The target is a bacterial divalent cation tolerance protein: MNIIVYTTCPNEEVARTISHKVVTERLAACVHRHQAGTSVYEWEGRVEEDSEILLMIKTKEKLYEPLEAAILEAHPYDVPEIIAVSIDNGLAAYLRWIDHLD

Starting antibody Fv, numbered sequentially along each chain: VH: QVQLVQSGAEVKKPGASVKVSCKASGYTFILYSISWVRQAPGQGLEWMGVIKLFGRTKYAQKLQGRVTMTTDTSTSTAYMELRSLRSDDTAVYYCARTIAVAADVWGQGTTVTVSS VL: DIQMTQSPSSLSASVGDRVTITCRASEDIRYLLSWYQQKPGKAPKLLIYAASHLHTGVPSRFSGSGSGTDFTLTISSLQPEDFATYYCQQGSSPSTFGQGTKLEIK

The two are predicted to dock like this:
Amino acid sequence: MNIIVYTTCPNEEVARTISHKVVTERLAACVHRHQAGTSVYEWEGRVEEDSEILLMIKTKEKLYEPLEAAILEAHPYDVPEIIAVSIDNGLAAYLRWIDHLD
Amino acid sequence: QVQLVQSGAEVKKPGASVKVSCKASGYTFILYSISWVRQAPGQGLEWMGVIKLFGRTKYAQKLQGRVTMTTDTSTSTAYMELRSLRSDDTAVYYCARTIAVAADVWGQGTTVTVSS
Amino acid sequence: DIQMTQSPSSLSASVGDRVTITCRASEDIRYLLSWYQQKPGKAPKLLIYAASHLHTGVPSRFSGSGSGTDFTLTISSLQPEDFATYYCQQGSSPSTFGQGTKLEIK
């Protein structure tokens, strides 16, 4: 079972570091680092806007827990966004490439 | 190979400070946190603190105010300084690299003896 | 801080035995639990991380299970080199270790 894990980073340095960390540790097959976007959310009664960088992380479902732990280790937020979605379908050769992680 | 090499044994008097170094090799230093753990003679492991990526630190409550953990990325070296030493600070001090919040590579340990 | 309580404090066993050591957290730590082996005069050695993931090079007779507050380290068939002290560690910040379990030859 393959998944996409999303996390948002406060700046390019954090995004780059987490991307390289999780691939180097073989917790993800690849990470696509998006250009900076705007996050809008409510915090302490106020609507806030922040510039953030989204990471799209492709991996195996069985690696979710160690991947999350690695992101938590590196991430500067106390409660970072880390969410996973299942890949229901995809090009078989690409999905097999993700599966070669161990 | 991944390796952490610590500075040599120290003998200190109460009230002094000690600074232990931990030189890393064989991996990309900035991608991992370094934690410090100590072990008093005949006792269990005691977590002291961690220096995370980007220099953020968290310390054990009992050591807050007496400990400082730093890194020098140009030399791939972590440092732990413990101030206002007391006899119950006598221990072996370890540095360790973290992976998925676990300590996968440990230094050889540095014995610190605090005596009058 | 999160307290970690290991059981038993010490254990006597024979080569070939199945051994179970438990670790209880004072609050929910999900899967953020690791297990270490330490022999006298040596640094600890990682066995299990993320509650159940075997560290590279660790024999398959070691396994970890549990989530939330209750965790177990199992040695399926004890070997002579397994007599050591075992520690659990919770990975939340600030981190804490259990008090240790000494595994001795019966």

All structures here are computed rather than measured, as is every verdict on whether binding rises, falls or holds.

Trial 1 makes the replacement heavy V101I in CDR-H3, where the valine only grazes target A69 and E73. Predicted affinity is about the same, and the starting design is retained. The isoleucine rests against target A69, while light Y49 picks up target P66 and light H53 hydrogen-bonds to the backbone of target K62. These added contacts bring no clear benefit.

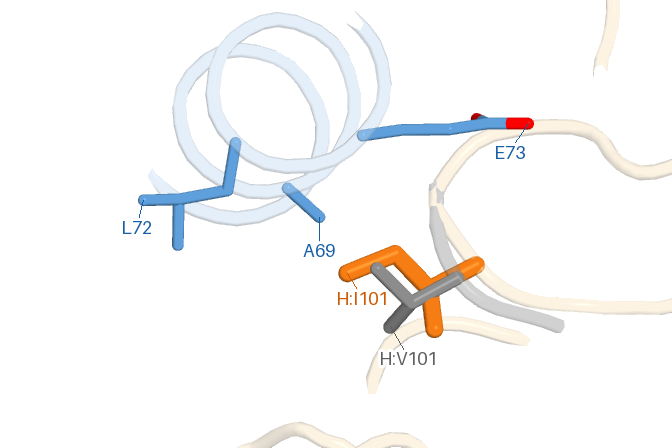
Heavy V101I beside target A69, L72 and E73, with the old side chain gray, the new one orange and target residues blue. Throughout, dashed lines are the polar contacts of just the one model drawn; the discussion ignores those that don't recur across predictions.

Trial 2 tries heavy S33T/T98I. Both original residues meet target E73: the CDR-H1 serine lies against it and the CDR-H3 threonine hydrogen-bonds to it. Computed binding goes down, so neither replacement is kept. The variant has no reliably modelled pose. Isoleucine cannot supply the threonine's hydroxyl, and an extra methyl at heavy 33 may crowd the glutamate, but the two effects cannot be separated.

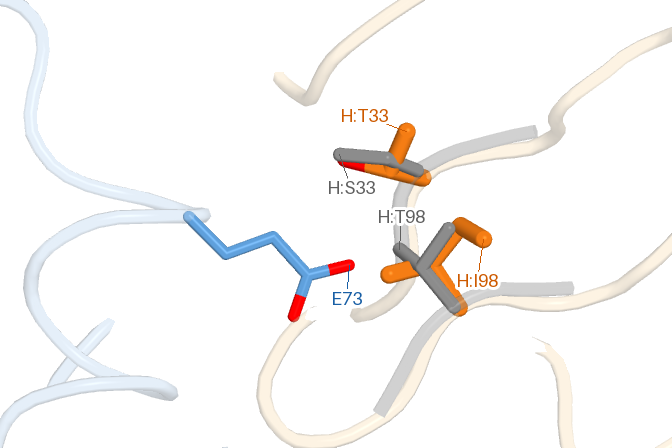
Heavy S33T/T98I with target E73.

Trial 3 combines heavy S33H with light L32E. The serine contacts target E73, and the CDR-L1 leucine brushes target A69. Predicted affinity decreases sharply, and the pair is dropped. The antibody cannot be placed with confidence, so any explanation is tentative. Histidine may be too large for the serine's spot, and the new glutamate brings negative charge toward an already acidic target helix.

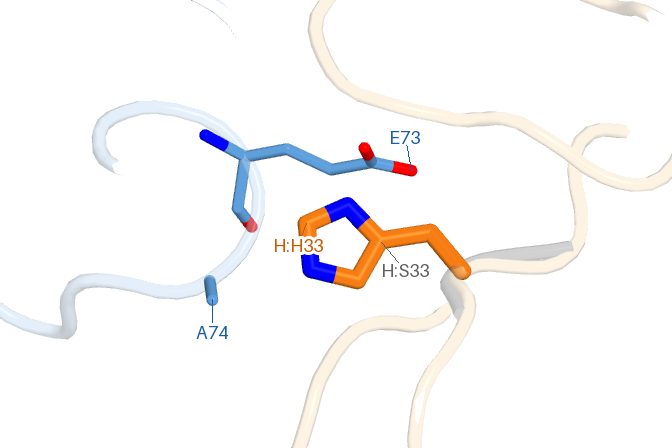
Heavy S33H, laid onto the earlier design's pose, near target E73 and A74.

Trial 4 tests light A50Q in CDR-L2, where the alanine makes only marginal contact with target E65. This single replacement is expected to reduce affinity greatly, and alanine stays. No dependable structure shows where the glutamine goes. One possibility is that there is room here for only a small side chain, since a residue that makes little contact need not have free space around it.

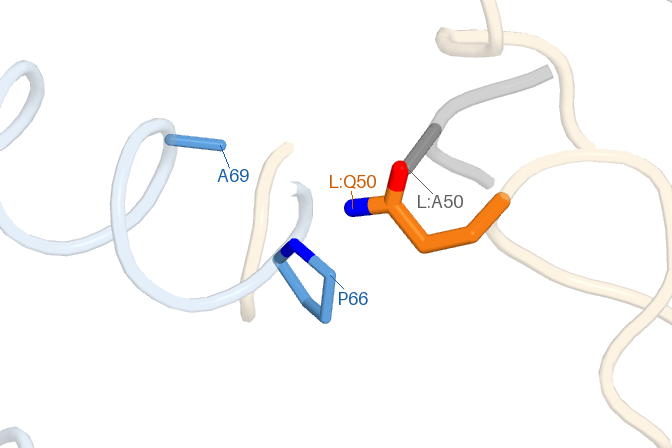
Light A50Q with target P66 and A69.

Trial 5 pairs heavy S33D with light R30S. The serine sits against target E73, while the CDR-L1 arginine forms a salt bridge with target E68. Computed binding goes down steeply, leaving the starting design in place. The modelled arrangement is uncertain, but electrostatics offers a plausible reading: one replacement sets an acid beside a target glutamate, and the other removes the positive partner of a second.

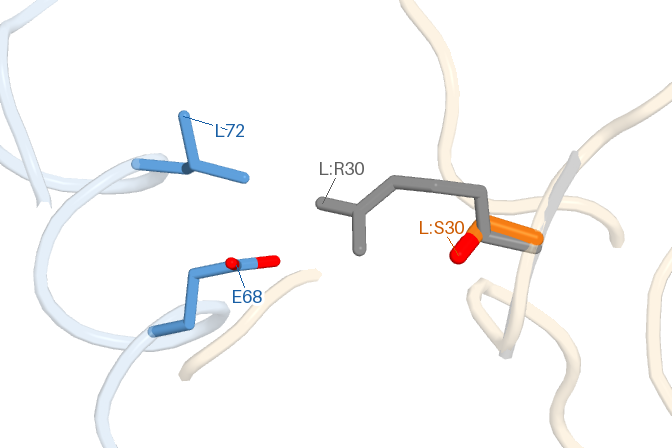
Light R30S, superimposed on the earlier design's pose, near target E68 and L72.

Trial 6 introduces heavy K52Q in CDR-H2, where the lysine just reaches target E73. Predicted affinity increases, and this becomes the best design so far. The glutamine packs against target E73, as heavy V101 now does too, although heavy S33 loses its contact with that residue and heavy R56 leaves target P76. Lysine might seem the natural partner for a glutamate, but it formed no salt bridge here, and the shorter, neutral amide probably fits the space better.

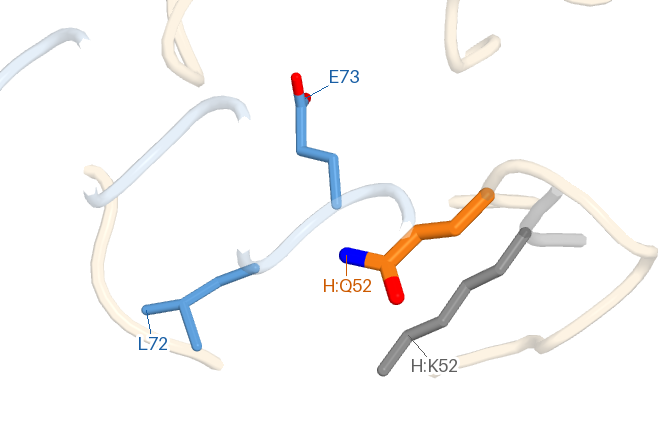
Heavy K52Q next to target L72 and E73.

Trial 7 makes heavy L53I and light R30M. The CDR-H2 leucine lies against target K21 and A74, and the arginine pairs with target E68. A large decrease in predicted affinity follows, and both replacements are discarded. No trustworthy pose emerges. Methionine keeps much of arginine's length but cannot form the salt bridge, while isoleucine branches closer to the backbone than leucine and may fit less well. Either could be responsible.

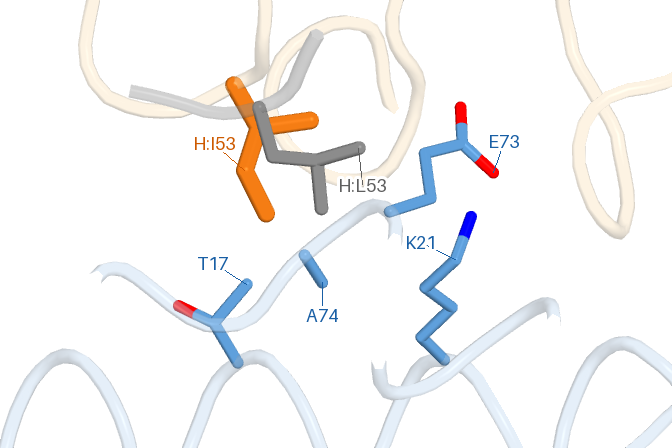
Heavy L53I among target T17, K21, E73 and A74.

Trial 8 tests heavy I30D, at a CDR-H1 position with no consistent target contact. Computed binding is essentially unchanged, so isoleucine remains. The aspartate skims target T17, and heavy V101 no longer packs against target E73. That a hydrophobic side chain can give way to a charged one with so little effect suggests the position lies at the rim of the interface.

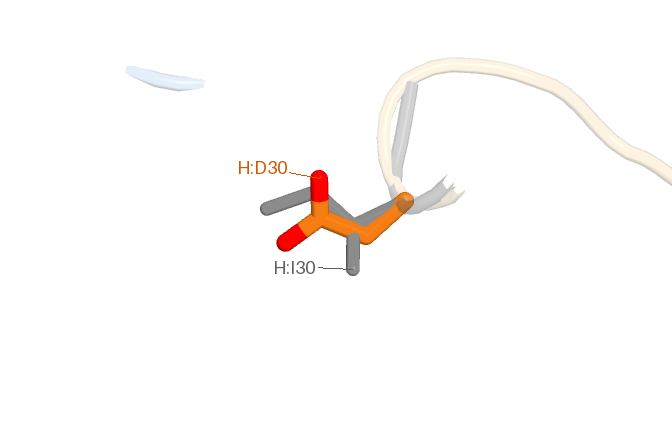
Heavy I30D, with no target residue close enough to be drawn.

Trial 9 joins heavy F54Y to light L32W. The CDR-H2 phenylalanine covers target E13, V14 and T17, whereas the leucine hardly meets target A69. The pair is expected to reduce affinity substantially and is not adopted. The new contacts cannot be read reliably. Both replacements add bulk, so the tyrosine hydroxyl may be awkward to bury, or the tryptophan may not fit against the target helix.

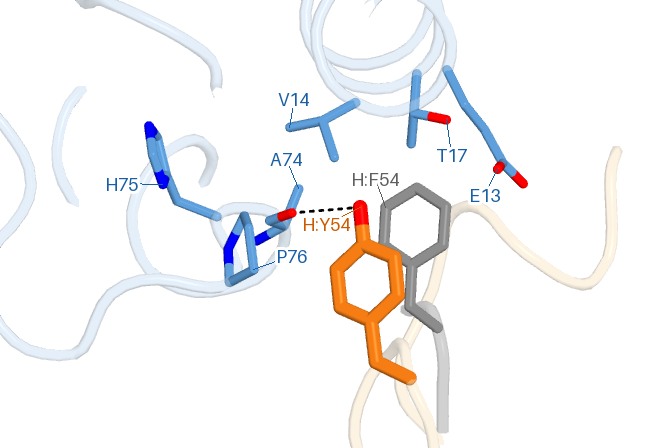
Heavy F54Y with target E13, V14, T17, A74, H75 and P76.

Trial 10 makes heavy L31Y and light Y31E. The CDR-H1 leucine touches target H20, K21 and T24, and its backbone hydrogen-bonds to K21; the CDR-L1 tyrosine leans on target E65. Predicted affinity holds roughly level, and the best design so far stands.

The new heavy tyrosine keeps the backbone bond and packs against target T17 and H20. The light glutamate contacts target E65 and bonds to it through its own backbone, but also brings like charges together. Elsewhere, heavy S33 gains a hydrogen bond to target E73, and heavy A100 engages target E25 and L27. Gains and repulsion may cancel.

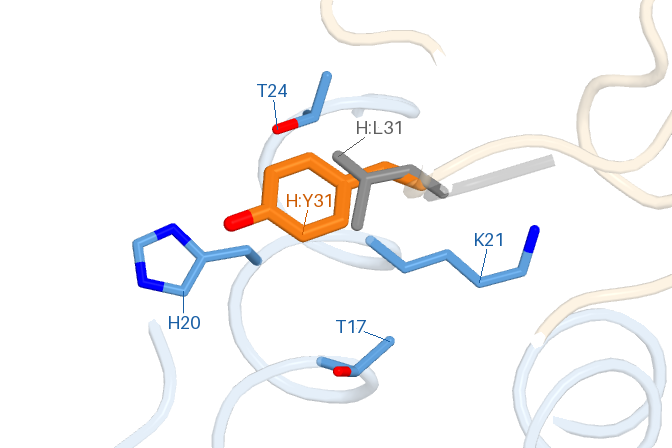
Heavy L31Y alongside target T17, H20, K21 and T24.

Trial 11 combines heavy I99F with light Y31R. The CDR-H3 isoleucine rests on target E25, and the tyrosine on target E65. Computed binding goes up, and both replacements join heavy K52Q in the best design so far. Phenylalanine keeps the contact with target E25, and arginine adds a salt bridge to its packing against target E65, while heavy V101 loses its packing on target E73. The gain could come from the larger ring, the charge pair or both.

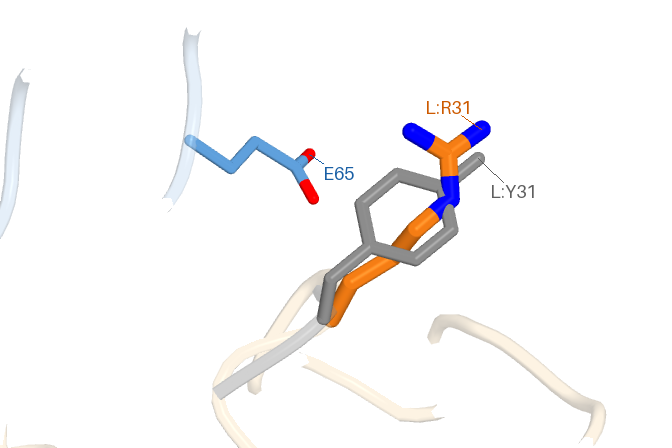
Light Y31R with target E65.

Trial 12 tries heavy Y32W/L53T. The CDR-H1 tyrosine contacts target E25. The leucine at this stage touches target K21, E73 and A74, and shares a backbone-to-backbone hydrogen bond with E73. Predicted affinity decreases, and the variant is set aside. Tryptophan still lies against target E25, but threonine retains only target A74. The thinner contact at heavy 53 is the likelier cause, though a cost from the tryptophan cannot be excluded.

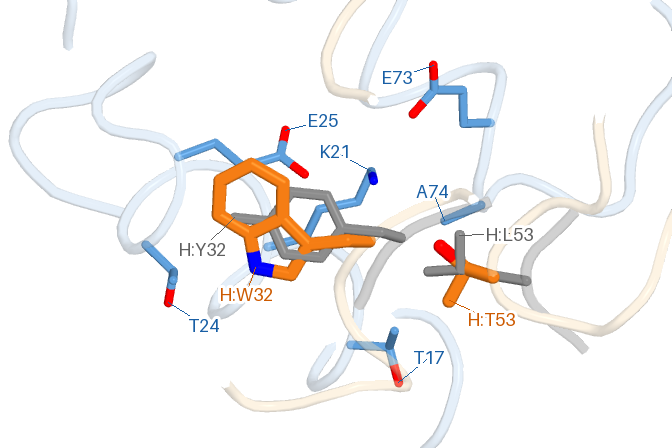
Heavy Y32W/L53T with target T17, K21, T24, E25, E73 and A74.

Trial 13 makes heavy S33R/F99V, where the serine now has only glancing contact with target E73 and the phenylalanine packs against target E25. Computed binding goes down by a wide margin, so neither is carried forward. The prediction does not settle on a pose. Arginine could in principle pair with the glutamate but may be too long for this site, and valine offers much less packing surface than the ring.

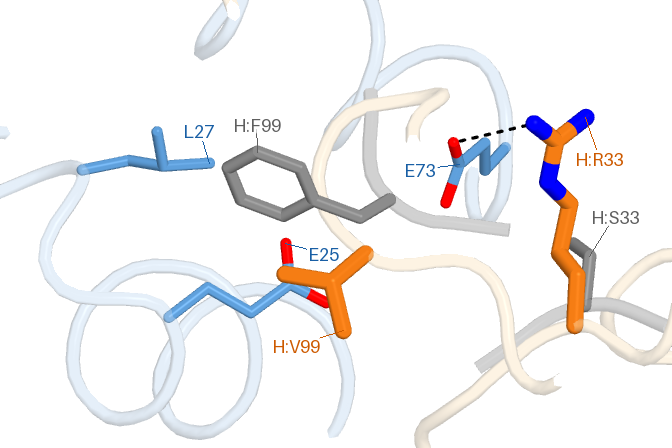
Heavy S33R/F99V near target E25, L27 and E73.

Trial 14 pairs heavy L53V with light R31N. The leucine contacts target K21, E73 and A74, and the arginine is salt-bridged to target E65. Together the replacements are expected to reduce affinity, and they are not kept.

Valine preserves the contacts with target K21 and A74 and the backbone bond to E73, but no longer packs against that glutamate. Asparagine still touches target E65, with a hydrogen bond in place of the salt bridge. Heavy R56 trades a bond to the backbone of target H75 for a salt bridge with target D78. Shorter reach at either replaced position may explain the loss.

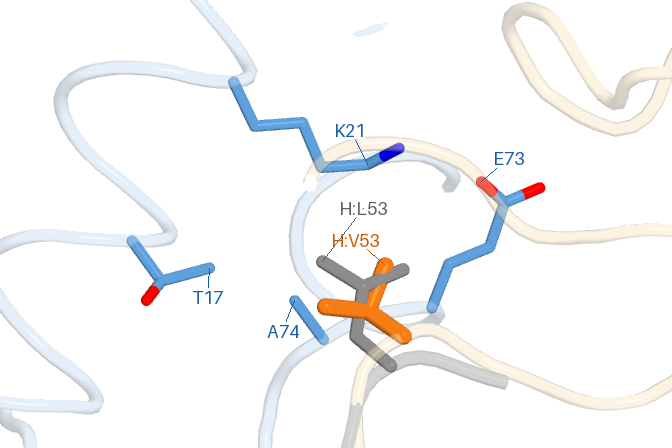
Heavy L53V beside target T17, K21, E73 and A74.

Trial 15 tests heavy L31Q/F54D. The leucine lies along target H20, K21 and T24, and the phenylalanine along target E13, V14 and T17. Predicted affinity decreases markedly, and the best design so far is unchanged. There is no credible model of the new contacts. Two hydrophobic side chains become polar at once, which probably weakens packing along this helix, and the aspartate may also repel target E13.

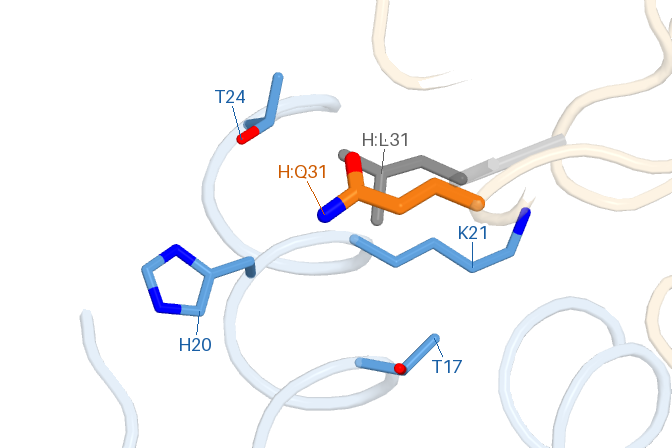
Heavy L31Q with target T17, H20, K21 and T24.

Trial 16 combines heavy T98L with light R31Y, which restores the original tyrosine. The threonine by now scarcely touches target E73, while the arginine packs against target E65 and forms a salt bridge with it. The combination is expected to enhance affinity, and both replacements are kept.

Leucine packs against target E73. Tyrosine contacts target E65 and E68, hydrogen-bonding to the backbone of the first and also to the second. Around target E73, heavy S33 regains contact, heavy Q52 exchanges packing for a bond to the glutamate's backbone, and heavy L53 loses both its packing and its bond. Heavy R56 bonds to the backbone of target P76. A closer fit along this helix plausibly outweighs the lost salt bridge, though neither replacement is tested alone.

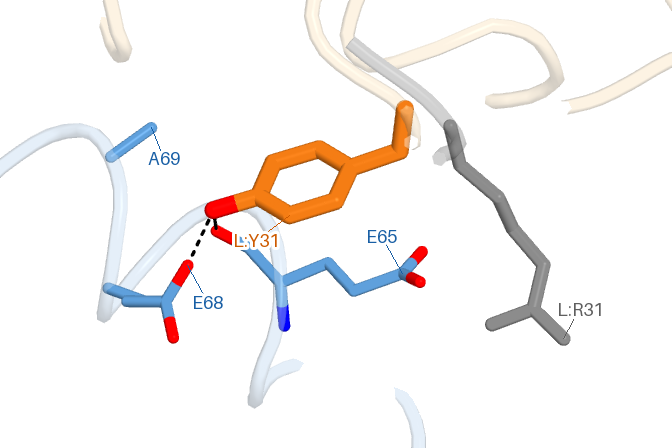
Light R31Y next to target E65, E68 and A69.

The best design overall comes from trial 16. It carries heavy K52Q/T98L/I99F with the original light chain, its interface is confidently modelled, and its predicted affinity is far above that of the start.

Final sequence: VH: QVQLVQSGAEVKKPGASVKVSCKASGYTFILYSISWVRQAPGQGLEWMGVIQLFGRTKYAQKLQGRVTMTTDTSTSTAYMELRSLRSDDTAVYYCARLFAVAADVWGQGTTVTVSS VL: DIQMTQSPSSLSASVGDRVTITCRASEDIRYLLSWYQQKPGKAPKLLIYAASHLHTGVPSRFSGSGSGTDFTLTISSLQPEDFATYYCQQGSSPSTFGQGTKLEIK

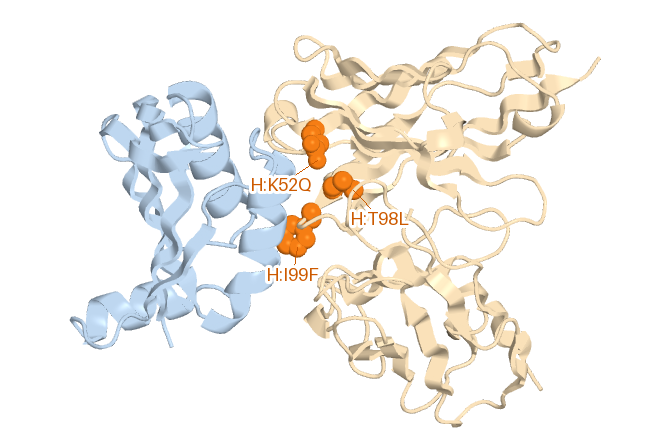
The whole final complex, with the target pale blue, the binder pale orange and side chains that differ from the start as orange spheres.

The predictions favor a binder that surrounds target E73 with well-fitting, uncharged side chains: serine at heavy 33, glutamine at heavy 52, leucine at heavy 98 and valine at heavy 101. Of these, only the glutamine shows a benefit in isolation. Hydrophobic and aromatic residues carry the neighboring surface, with heavy F54 on target E13, V14 and T17, heavy L31 on target H20, K21 and T24, heavy L53 on target A74, and heavy Y32 and F99 on target E25.

In the favored design, positive charge sits toward the edges, where light R30 pairs with target E68 and heavy R56 with target D78. Light 31 appears more tolerant, with tyrosine able to span target E65 and E68.

The clearest thing to avoid is glutamine in place of the small light A50. On the weaker evidence of paired replacements, the predictions also disfavor enlarging heavy S33, putting a beta-branched residue at heavy 53, making heavy F54 more polar, removing the charge of light R30, and placing an acid or a bulky ring at light 32.